# Fitting a minibinder to a Nocardia CHAP domain

How can a binder cover aromatic and aliphatic side chains while satisfying the charged groups beside them? That is the problem posed by this site on a CHAP domain-containing protein from an unclassified Nocardia. The structures and effects described here are a model's predictions, unverified by experiment.

Target sequence: MEKRPYNISDAWCASFASWLWEKAGYKVNWTNKNYVPSIWSDAKRMGLAANAANAQPGDMIIFDWQGDGNPDHVGIVESVNGNSITTIEGNSSDAIRRNNYRVGTSSLVGVVKPPPAGTQAQNVAV

Starting binder, 65 residues: MTEEEKRKKEAGMEAAVGIAIDIYLNGNPKPLPKLLTIMADSGITKEEFEEFQKEVDKKIEELRS

The two are predicted to dock like this:
Amino acid sequence: MEKRPYNISDAWCASFASWLWEKAGYKVNWTNKNYVPSIWSDAKRMGLAANAANAQPGDMIIFDWQGDGNPDHVGIVESVNGNSITTIEGNSSDAIRRNNYRVGTSSLVGVVKPPPAGTQAQNVAV
Amino acid sequence: MTEEEKRKKEAGMEAAVGIAIDIYLNGNPKPLPKLLTIMADSGITKEEFEEFQKEVDKKIEELRS
Repeated sequence: MEKRPYNISDAWCASFASWLWEKAGYKVNWTNKNYVPSIWSDAKRMGLAANAANAQPGDMIIFDWQGDGNPDHVGIVESVNGNSITTIEGNSSDAIRRNNYRVGTSSLVGVVKPPPAGTQAQNVAV
Repeated sequence: MTEEEKRKKEAGMEAAVGIAIDIYLNGNPKPLPKLLTIMADSGITKEEFEEFQKEVDKKIEELRS
């Protein structure tokens, strides 16, 4: 298992985002809710992945800070104003912090849209 | 951290727990951005977030029993 660049061996940014979605009632059957690459991979397979231009409050927002094609950070969208996205991120300087990004920022991979209320998003048939 | 900052953080944590419970009970995700705003404004650490999670889950379990 590769270590993240943030000097933390687990992805509590991922645990932060997925737990909050769970409490919000979003029903998603994640493969590994504590691992950003798994969250993004699941989101693409489930049809929940979208361009950051489609960001809305409550969406997960996915980053690749290392630029290696392997997403490495996740937060939740607090608000959007034009092309300016305000996020709340776990594991930002070892805290929950507000950050701002523009649509088109190279580290910004995309967003994950919550499934409609009362529906279950599934990654695979079982 | 000053005593005022500590008191403000504790109030923010308490408010965040209340909002999380309300979201859960109503099945309504709309207050989620407000919950996030409070947590960020309070400067919640990883350890404090873990305590927040435990408190929310405990209160939900109490409501289910």

Each design mutates the running best, initially this starting binder, and is compared with it. Mutations always refer to the binder, and since they come in pairs, neither can be judged alone.

## F49H/F52P

In helix 3, Phe49 rests against target Trp12, Phe16, Trp19 and Ile96, and Phe52 against Trp19. If we swap in F49H/F52P, does the binder hold on differently?

Result: Yes, its predicted hold weakens. The model cannot place it reliably. Polar histidine probably suits this hydrophobic patch poorly, and proline may disrupt the helix.

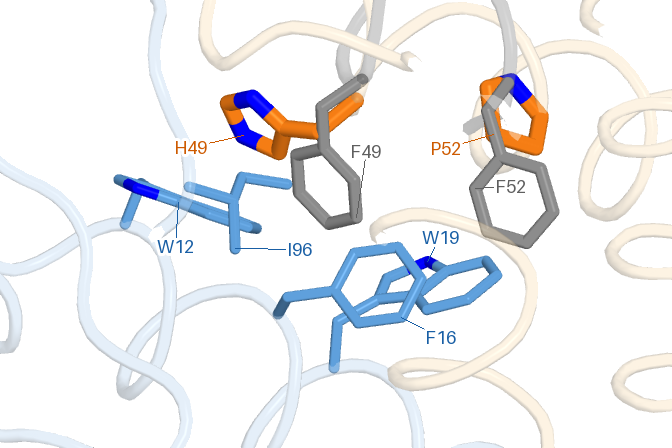
F49H/F52P near target Trp12, Phe16, Trp19 and Ile96, with old side chains gray, new ones orange and target residues blue. The close-ups each come from a single predicted structure, whose polar contacts are dashed; the text counts only contacts that most of the models share.

## Y24M/A40L

Binder Tyr24, in helix 1, grazes target Lys23; Ala40, in helix 2, sits against target Ile88 and Arg98. Would ordering Y24M/A40L give us a better binder?

Result: No, a worse one is predicted. Its position on the target is uncertain. Leucine may need more room than alanine's niche offers.

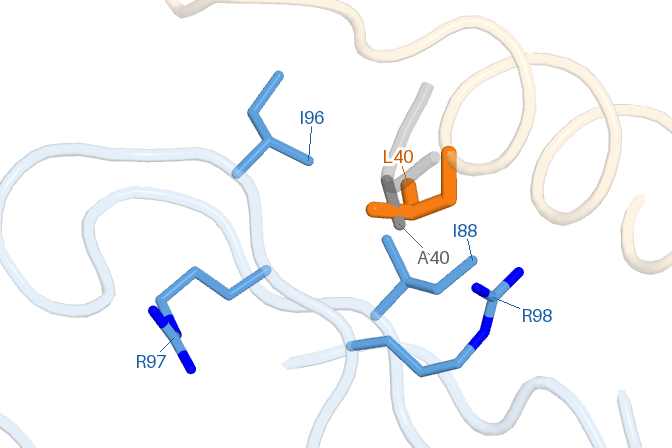
A40L with target Ile88, Ile96, Arg97 and Arg98.

## F49Y/F52A

Binder Phe49 lies on the target's aromatic patch, sharing Trp19 with Phe52. Does F49Y/F52A improve complementarity?

Result: No, modelled binding worsens. Tyr49 keeps target Trp12, Phe16 and Ile96 but loses Trp19, and Ala52 makes no lasting contact. Uncovering that tryptophan is a plausible cost.

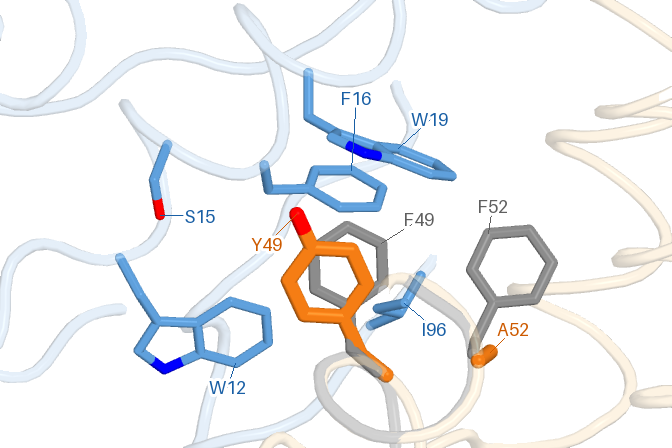
F49Y/F52A with target Trp12, Phe16, Trp19 and Ile96.

## Q53N/V56S

Gln53 and Val56, in helix 3, both lean on target Trp19. Does swapping in Q53N/V56S change the binder's grip?

Result: Yes, the predicted grip loosens. Asn53 still touches Trp19 and adds a hydrogen bond to it, but Ser56 only brushes target Lys23, and binder Phe49 loses target Ile96. The new bond apparently cannot repay the lost nonpolar contact.

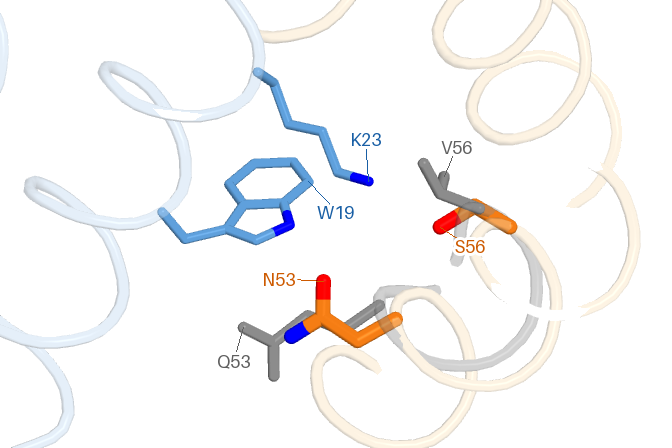
Q53N/V56S beside target Trp19 and Lys23.

## P29F/D41Q

In helix 2, Pro29 touches target Tyr26, and Asp41 forms a salt bridge with target Arg98. Is P29F/D41Q a better binder to order?

Result: No, it is predicted to be worse. Phe29 spreads across target Trp21, Ala24, Tyr26, Gly58 and Pro114, but neutral Gln41 disengages and binder Leu36 loses target Phe16. The broken charge pair may outweigh the added surface.

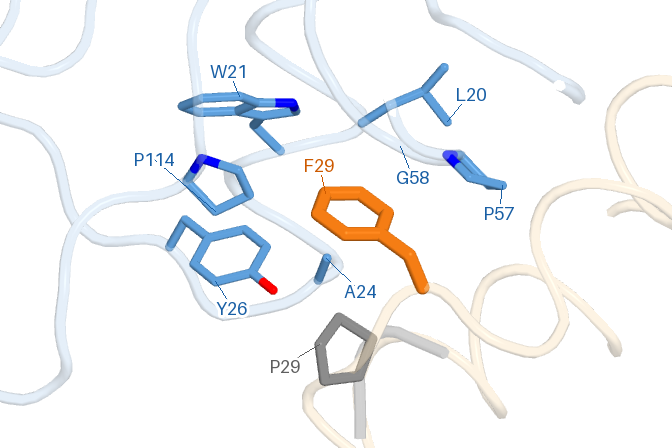
P29F among target Trp21, Ala24, Tyr26, Gly58 and Pro114.

## P33F/L36E

In helix 2, Pro33 skims target Pro57, Gly58 and Glu78, while Leu36 nestles against target Phe16, Ile76 and Ile88. Does P33F/L36E improve the fit?

Result: No, computed binding worsens. No dependable binding arrangement emerges. Burying glutamate's charge in a hydrophobic pocket is probably costly, and phenylalanine may crowd the edge.

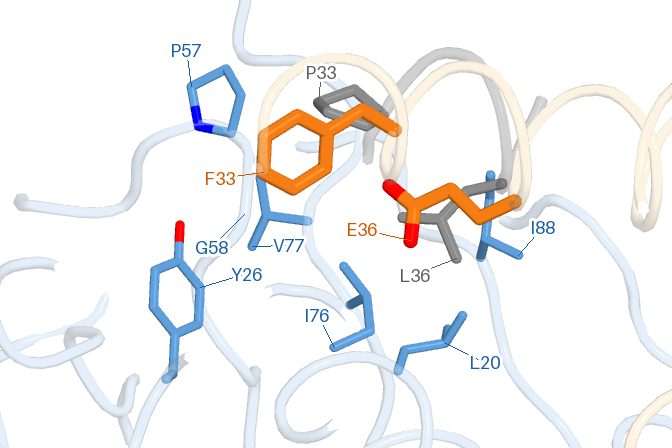
L36E/P33F with target Pro57, Gly58, Ile76 and Ile88.

## P29F/V56D

Binder Pro29 meets target Tyr26, and Val56 covers part of target Trp19. With P29F/V56D, does the binder hold on differently?

Result: Yes, it is expected to lose hold. Phe29 now lies against target Lys23, Ala24 and Gly25. Asp56 leaves Trp19 and pairs with Lys23, while binder Asp57 loses its own bridge to that lysine. The design seems merely to relocate a salt bridge while sacrificing hydrophobic contact.

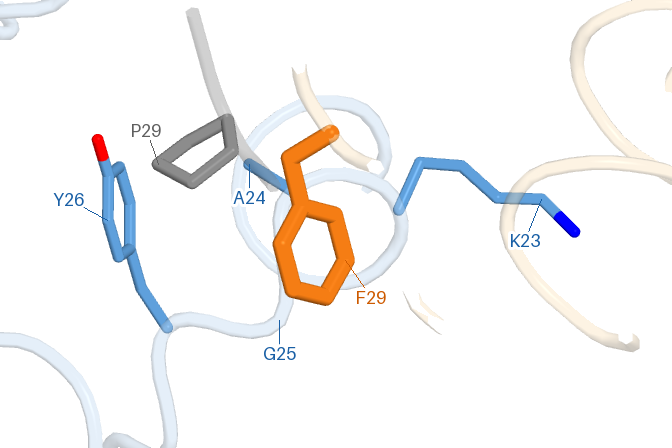
P29F beside target Lys23, Ala24, Gly25 and Tyr26.

## I23V/V56I

Binder Ile23, in helix 1, touches target Ala24, and Val56 touches target Trp19. Would ordering I23V/V56I get us a better binder?

Result: No, the model predicts a worse one. Ile56 keeps Trp19, but Val23 hardly reaches the target. Binder Pro29, Leu32 and Leu36 lose target Tyr26, Leu20 and Phe16 respectively, although Leu36 gains Leu20. Even these conservative mutations seem to shift how helix 2 sits.

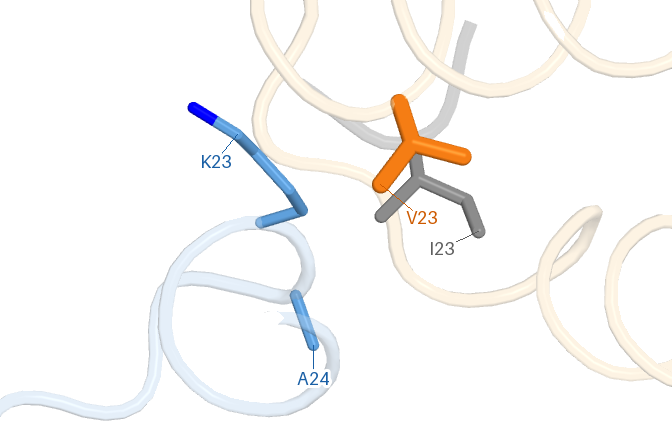
I23V near target Lys23 and Ala24.

## P33Y/F49L

Binder Pro33 lies lightly by target Pro57, Gly58 and Glu78; Phe49 spans target Trp12, Phe16, Trp19 and Ile96. Does P33Y/F49L improve complementarity?

Result: No, predicted binding worsens. Tyr33 only grazes Glu78, and Leu49 keeps the patch except for Trp19. Hydrophobicity alone may be insufficient here without phenylalanine's shape.

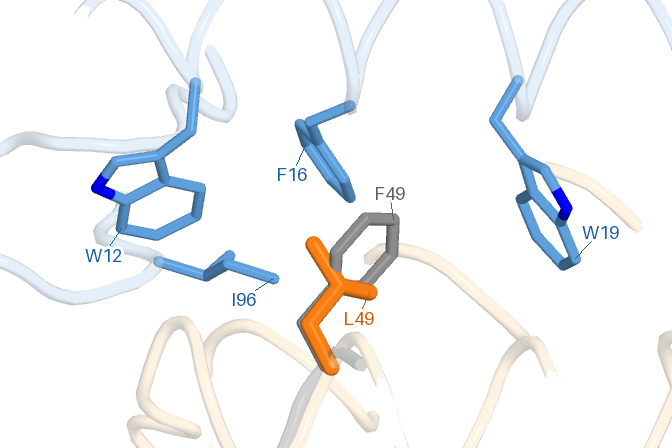
F49L against target Trp12, Phe16, Trp19 and Ile96.

## Y24R/T37V

Binder Tyr24 brushes target Lys23, and Thr37, in helix 2, hydrogen-bonds to target Glu78. Does swapping in Y24R/T37V alter the binder's hold?

Result: Yes, the modelled hold weakens. The binder's placement becomes doubtful. Valine lacks the hydroxyl for that hydrogen bond, and arginine may repel the nearby lysine.

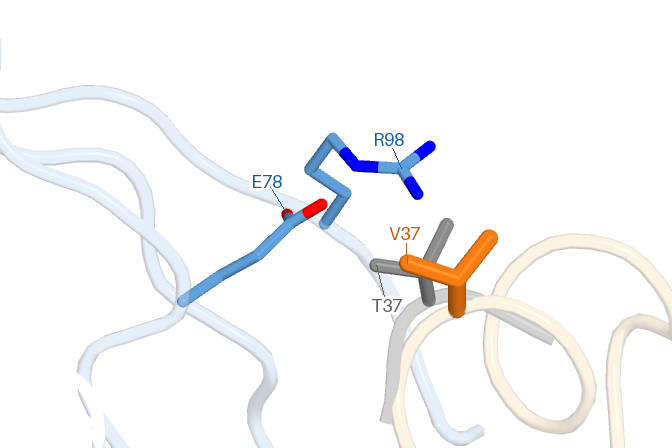
T37V near target Glu78 and Arg98.

## D41G/D57R

Asp41, in helix 2, pairs with target Arg98, and Asp57, in helix 3, with target Lys23. Would D41G/D57R be a better binder to order?

Result: No, a worse binder is expected. The model settles on no trustworthy complex. Glycine removes a negative partner and arginine puts like charges together, probably undoing the salt bridges.

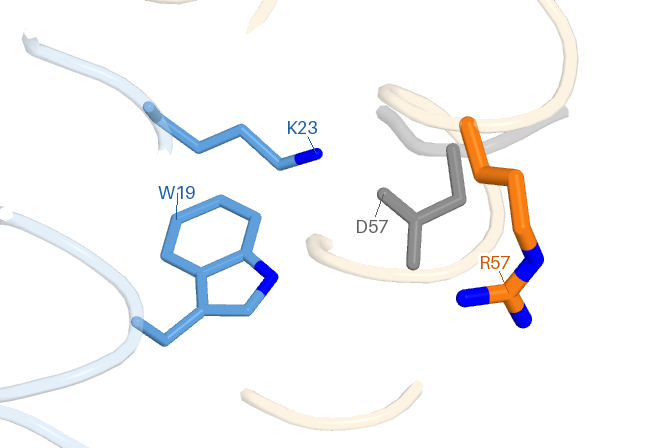
D57R near target Trp19 and Lys23.

## L36Y/F49P

Binder Leu36 occupies the pocket of target Phe16, Ile76 and Ile88, and Phe49 covers the neighboring aromatic patch. Does L36Y/F49P improve the fit?

Result: No, predicted binding is far worse. The binder cannot be placed with confidence. Tyrosine may overfill the pocket, while proline removes an aromatic ring and probably distorts helix 3.

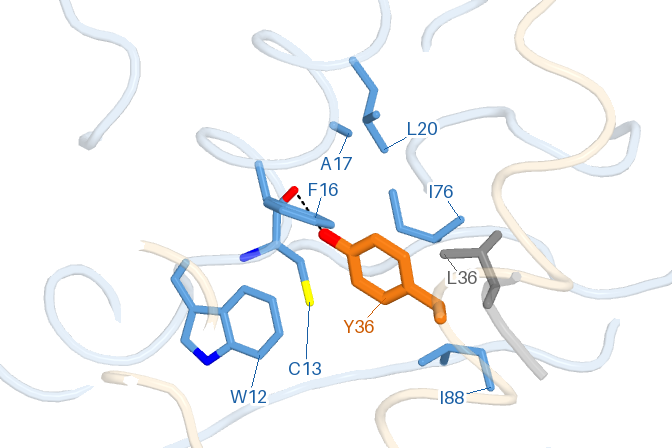
L36Y among target Phe16, Leu20, Ile76 and Ile88.

## P29Y/A40E

Binder Pro29 rests on target Tyr26, and Ala40 on target Ile88 and Arg98. If we swap in P29Y/A40E, does the grip change?

Result: Yes, it is predicted to weaken greatly. How the proteins meet is unclear. Despite the nearby arginine, glutamate may be too large and polar to lie against Ile88; replacing proline may also reshape helix 2.

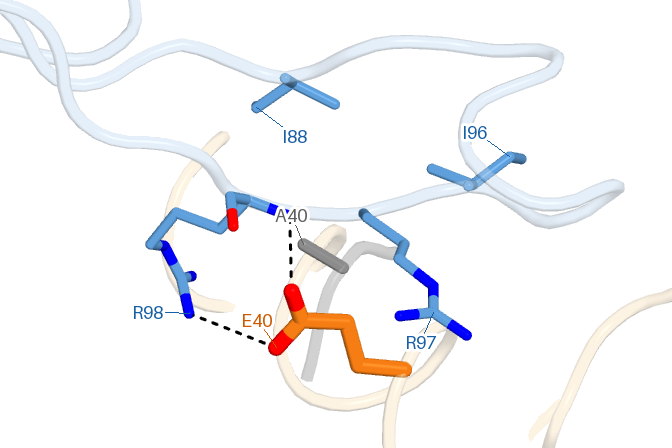
A40E with target Ile88, Ile96, Arg97 and Arg98.

## D41F/D57L

Binder Asp41 and Asp57 balance the charges of target Arg98 and Lys23. Would ordering D41F/D57L give us a better binder?

Result: No, a far worse one is predicted. No reliable bound position appears. Hydrophobic side chains cannot form salt bridges, which may be what helps orient the binder.

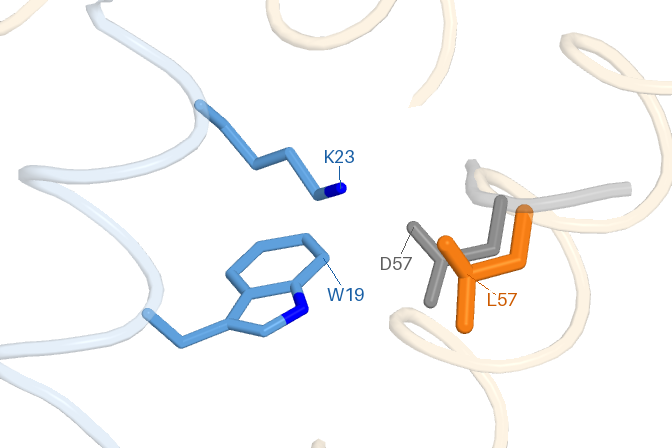
D57L beside target Trp19 and Lys23.

## L36A/I44L

Binder Leu36 contacts target Phe16, Ile76 and Ile88. Ile44, in the loop after helix 2, touches target Ile96 and shares a backbone hydrogen bond with it. Does L36A/I44L improve complementarity?

Result: Yes, predicted binding improves, and this becomes the running best. Ala36 retains only Ile88, while Leu44 preserves the loop's interactions. Binder Leu32, Leu35 and Thr37 gain contact with target Ala24, Leu20 and Glu78 respectively, though binder Ala40 loses target Arg98 and Ile60 loses target Lys23. A smaller residue may let helix 2 settle more favorably, but Leu44 could also contribute.

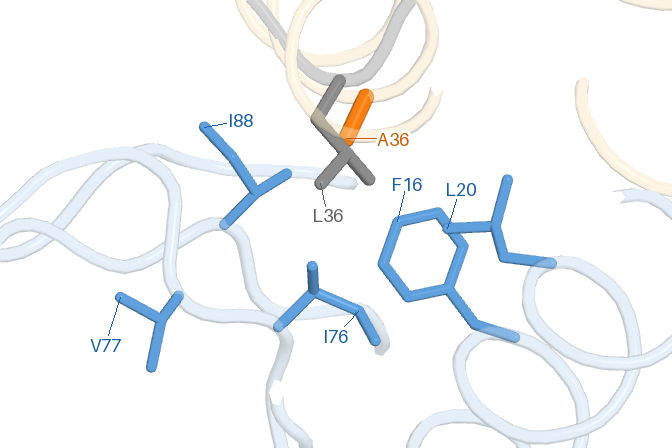
L36A among target Phe16, Leu20, Ile76 and Ile88.

## E48D/Q53K

In helix 3, Glu48 has no lasting target contact, and Gln53 lies against target Trp19. With E48D/Q53K swapped in, does the binder hold on differently?

Result: Yes, its computed hold weakens. Asp48 stays clear of the target, Lys53 keeps Trp19, and binder Ala40 gains target Ile96. These contacts do not explain the decline.

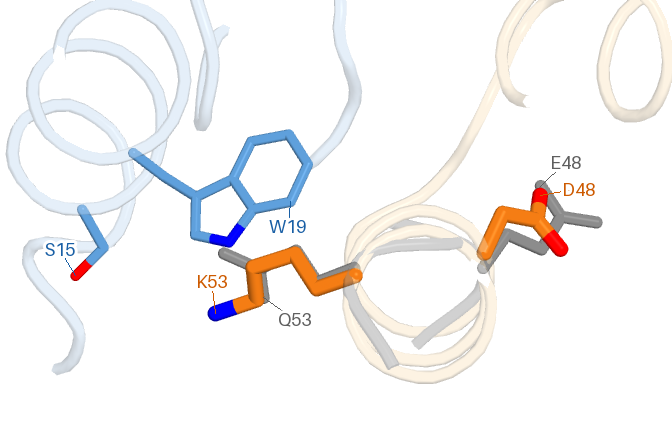
Q53K/E48D near target Ser15 and Trp19.

## K6L/T37S

Lys6, in helix 1, makes no steady contact with the target; Thr37 rests against target Glu78 and hydrogen-bonds to it. Is K6L/T37S a better binder to order?

Result: Yes, a better binder is predicted, and both mutations join the running best. Leu6 stays off the interface, and Ser37 keeps the hydrogen bond without the packing contact. With the earlier valine, this suggests that the hydroxyl matters more than the methyl, though the contacts leave the gain unexplained.

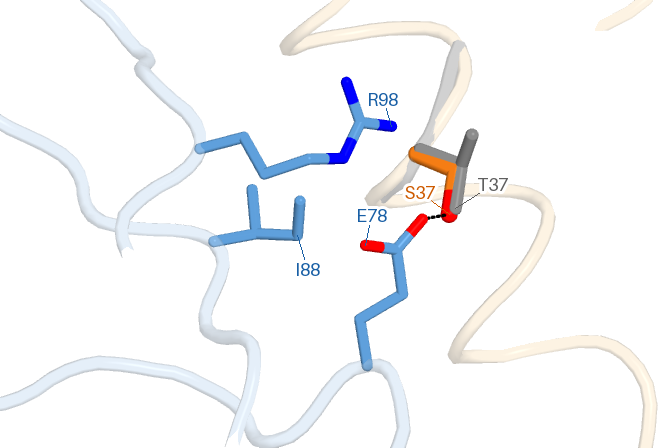
T37S with target Glu78, Ile88 and Arg98.

## D22E/F52L

Asp22, in helix 1, does not steadily touch the target, while binder Phe52 leans on target Trp19. Does D22E/F52L improve the fit?

Result: Yes, modelled binding improves, making this the running best. Neither new residue holds a target contact, so the interface offers no explanation. Glutamate and leucine both favor helices and may steady the binder's fold. Phe52's contact appears dispensable, hinting that the earlier F49Y/F52A decline owes more to position 49.

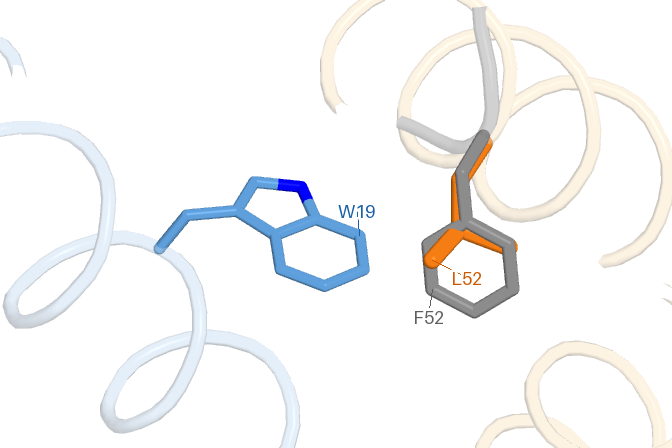
F52L beside target Trp19.

## Q53K/L63A

In helix 3, Gln53 touches target Trp19, and Leu63 has no regular target partner. Does swapping in Q53K/L63A change the binder's hold?

Result: Yes, it is predicted to lose hold. Lys53 keeps Trp19 and Ala63 stays off the target, while binder Tyr24 gains target Lys23 and Leu52 gains Trp19. The contacts do not account for the loss, but both designs containing Q53K fare worse, casting suspicion on that lysine.

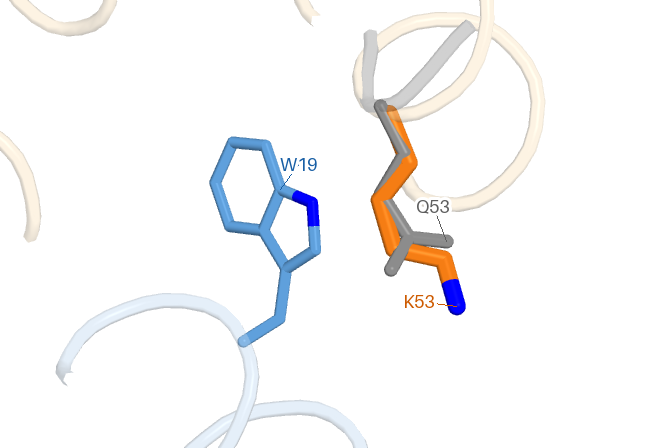
Q53K beside target Trp19.

## The resulting binder

The best design overall carries K6L/D22E/L36A/T37S/I44L/F52L. It is predicted to bind far better than the starting binder, and the model is confident of its interface.

Final sequence: MTEEELRKKEAGMEAAVGIAIEIYLNGNPKPLPKLASIMADSGLTKEEFEELQKEVDKKIEELRS

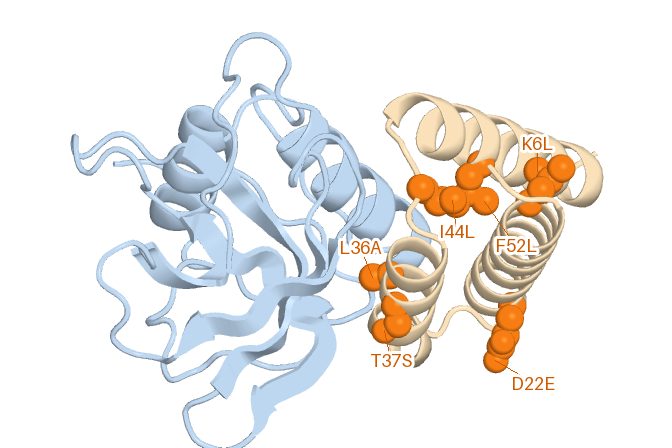
The whole final complex, with the target pale blue, the binder pale orange and side chains that differ from the start as orange spheres.

## What this target wants

The predictions favor hydrophobic coverage of the target's aromatic patch: binder Phe49 across Trp12, Phe16, Trp19 and Ile96, with Gln53 and Val56 also on Trp19. Every design replacing one of these binder residues fares worse, whereas position 52 needs no aromatic ring.

Along helix 2, they favor alanine at 36 and 40 against target Ile88, a hydroxyl at 37 for target Glu78, and retention of Pro29 and Pro33. Binder Leu32 and Leu35 cover target Leu20, Ile23 meets target Ala24, and Met39 touches target Phe16 and Ile96. Leu44 in the loop adds both nonpolar contact and a backbone hydrogen bond to Ile96.

They also favor complementary charges, with binder Asp41 facing target Arg98 and Asp57 facing target Lys23. Binder Lys46 pairs with target Asp10 throughout the start and finish, although no mutation tests it.

As far as paired mutations can show, the predictions argue against removing those aspartates, putting bulky or charged residues at 36 or 40, placing lysine at 53, or introducing proline into helix 3. Extra contacts alone do not ensure better predicted binding.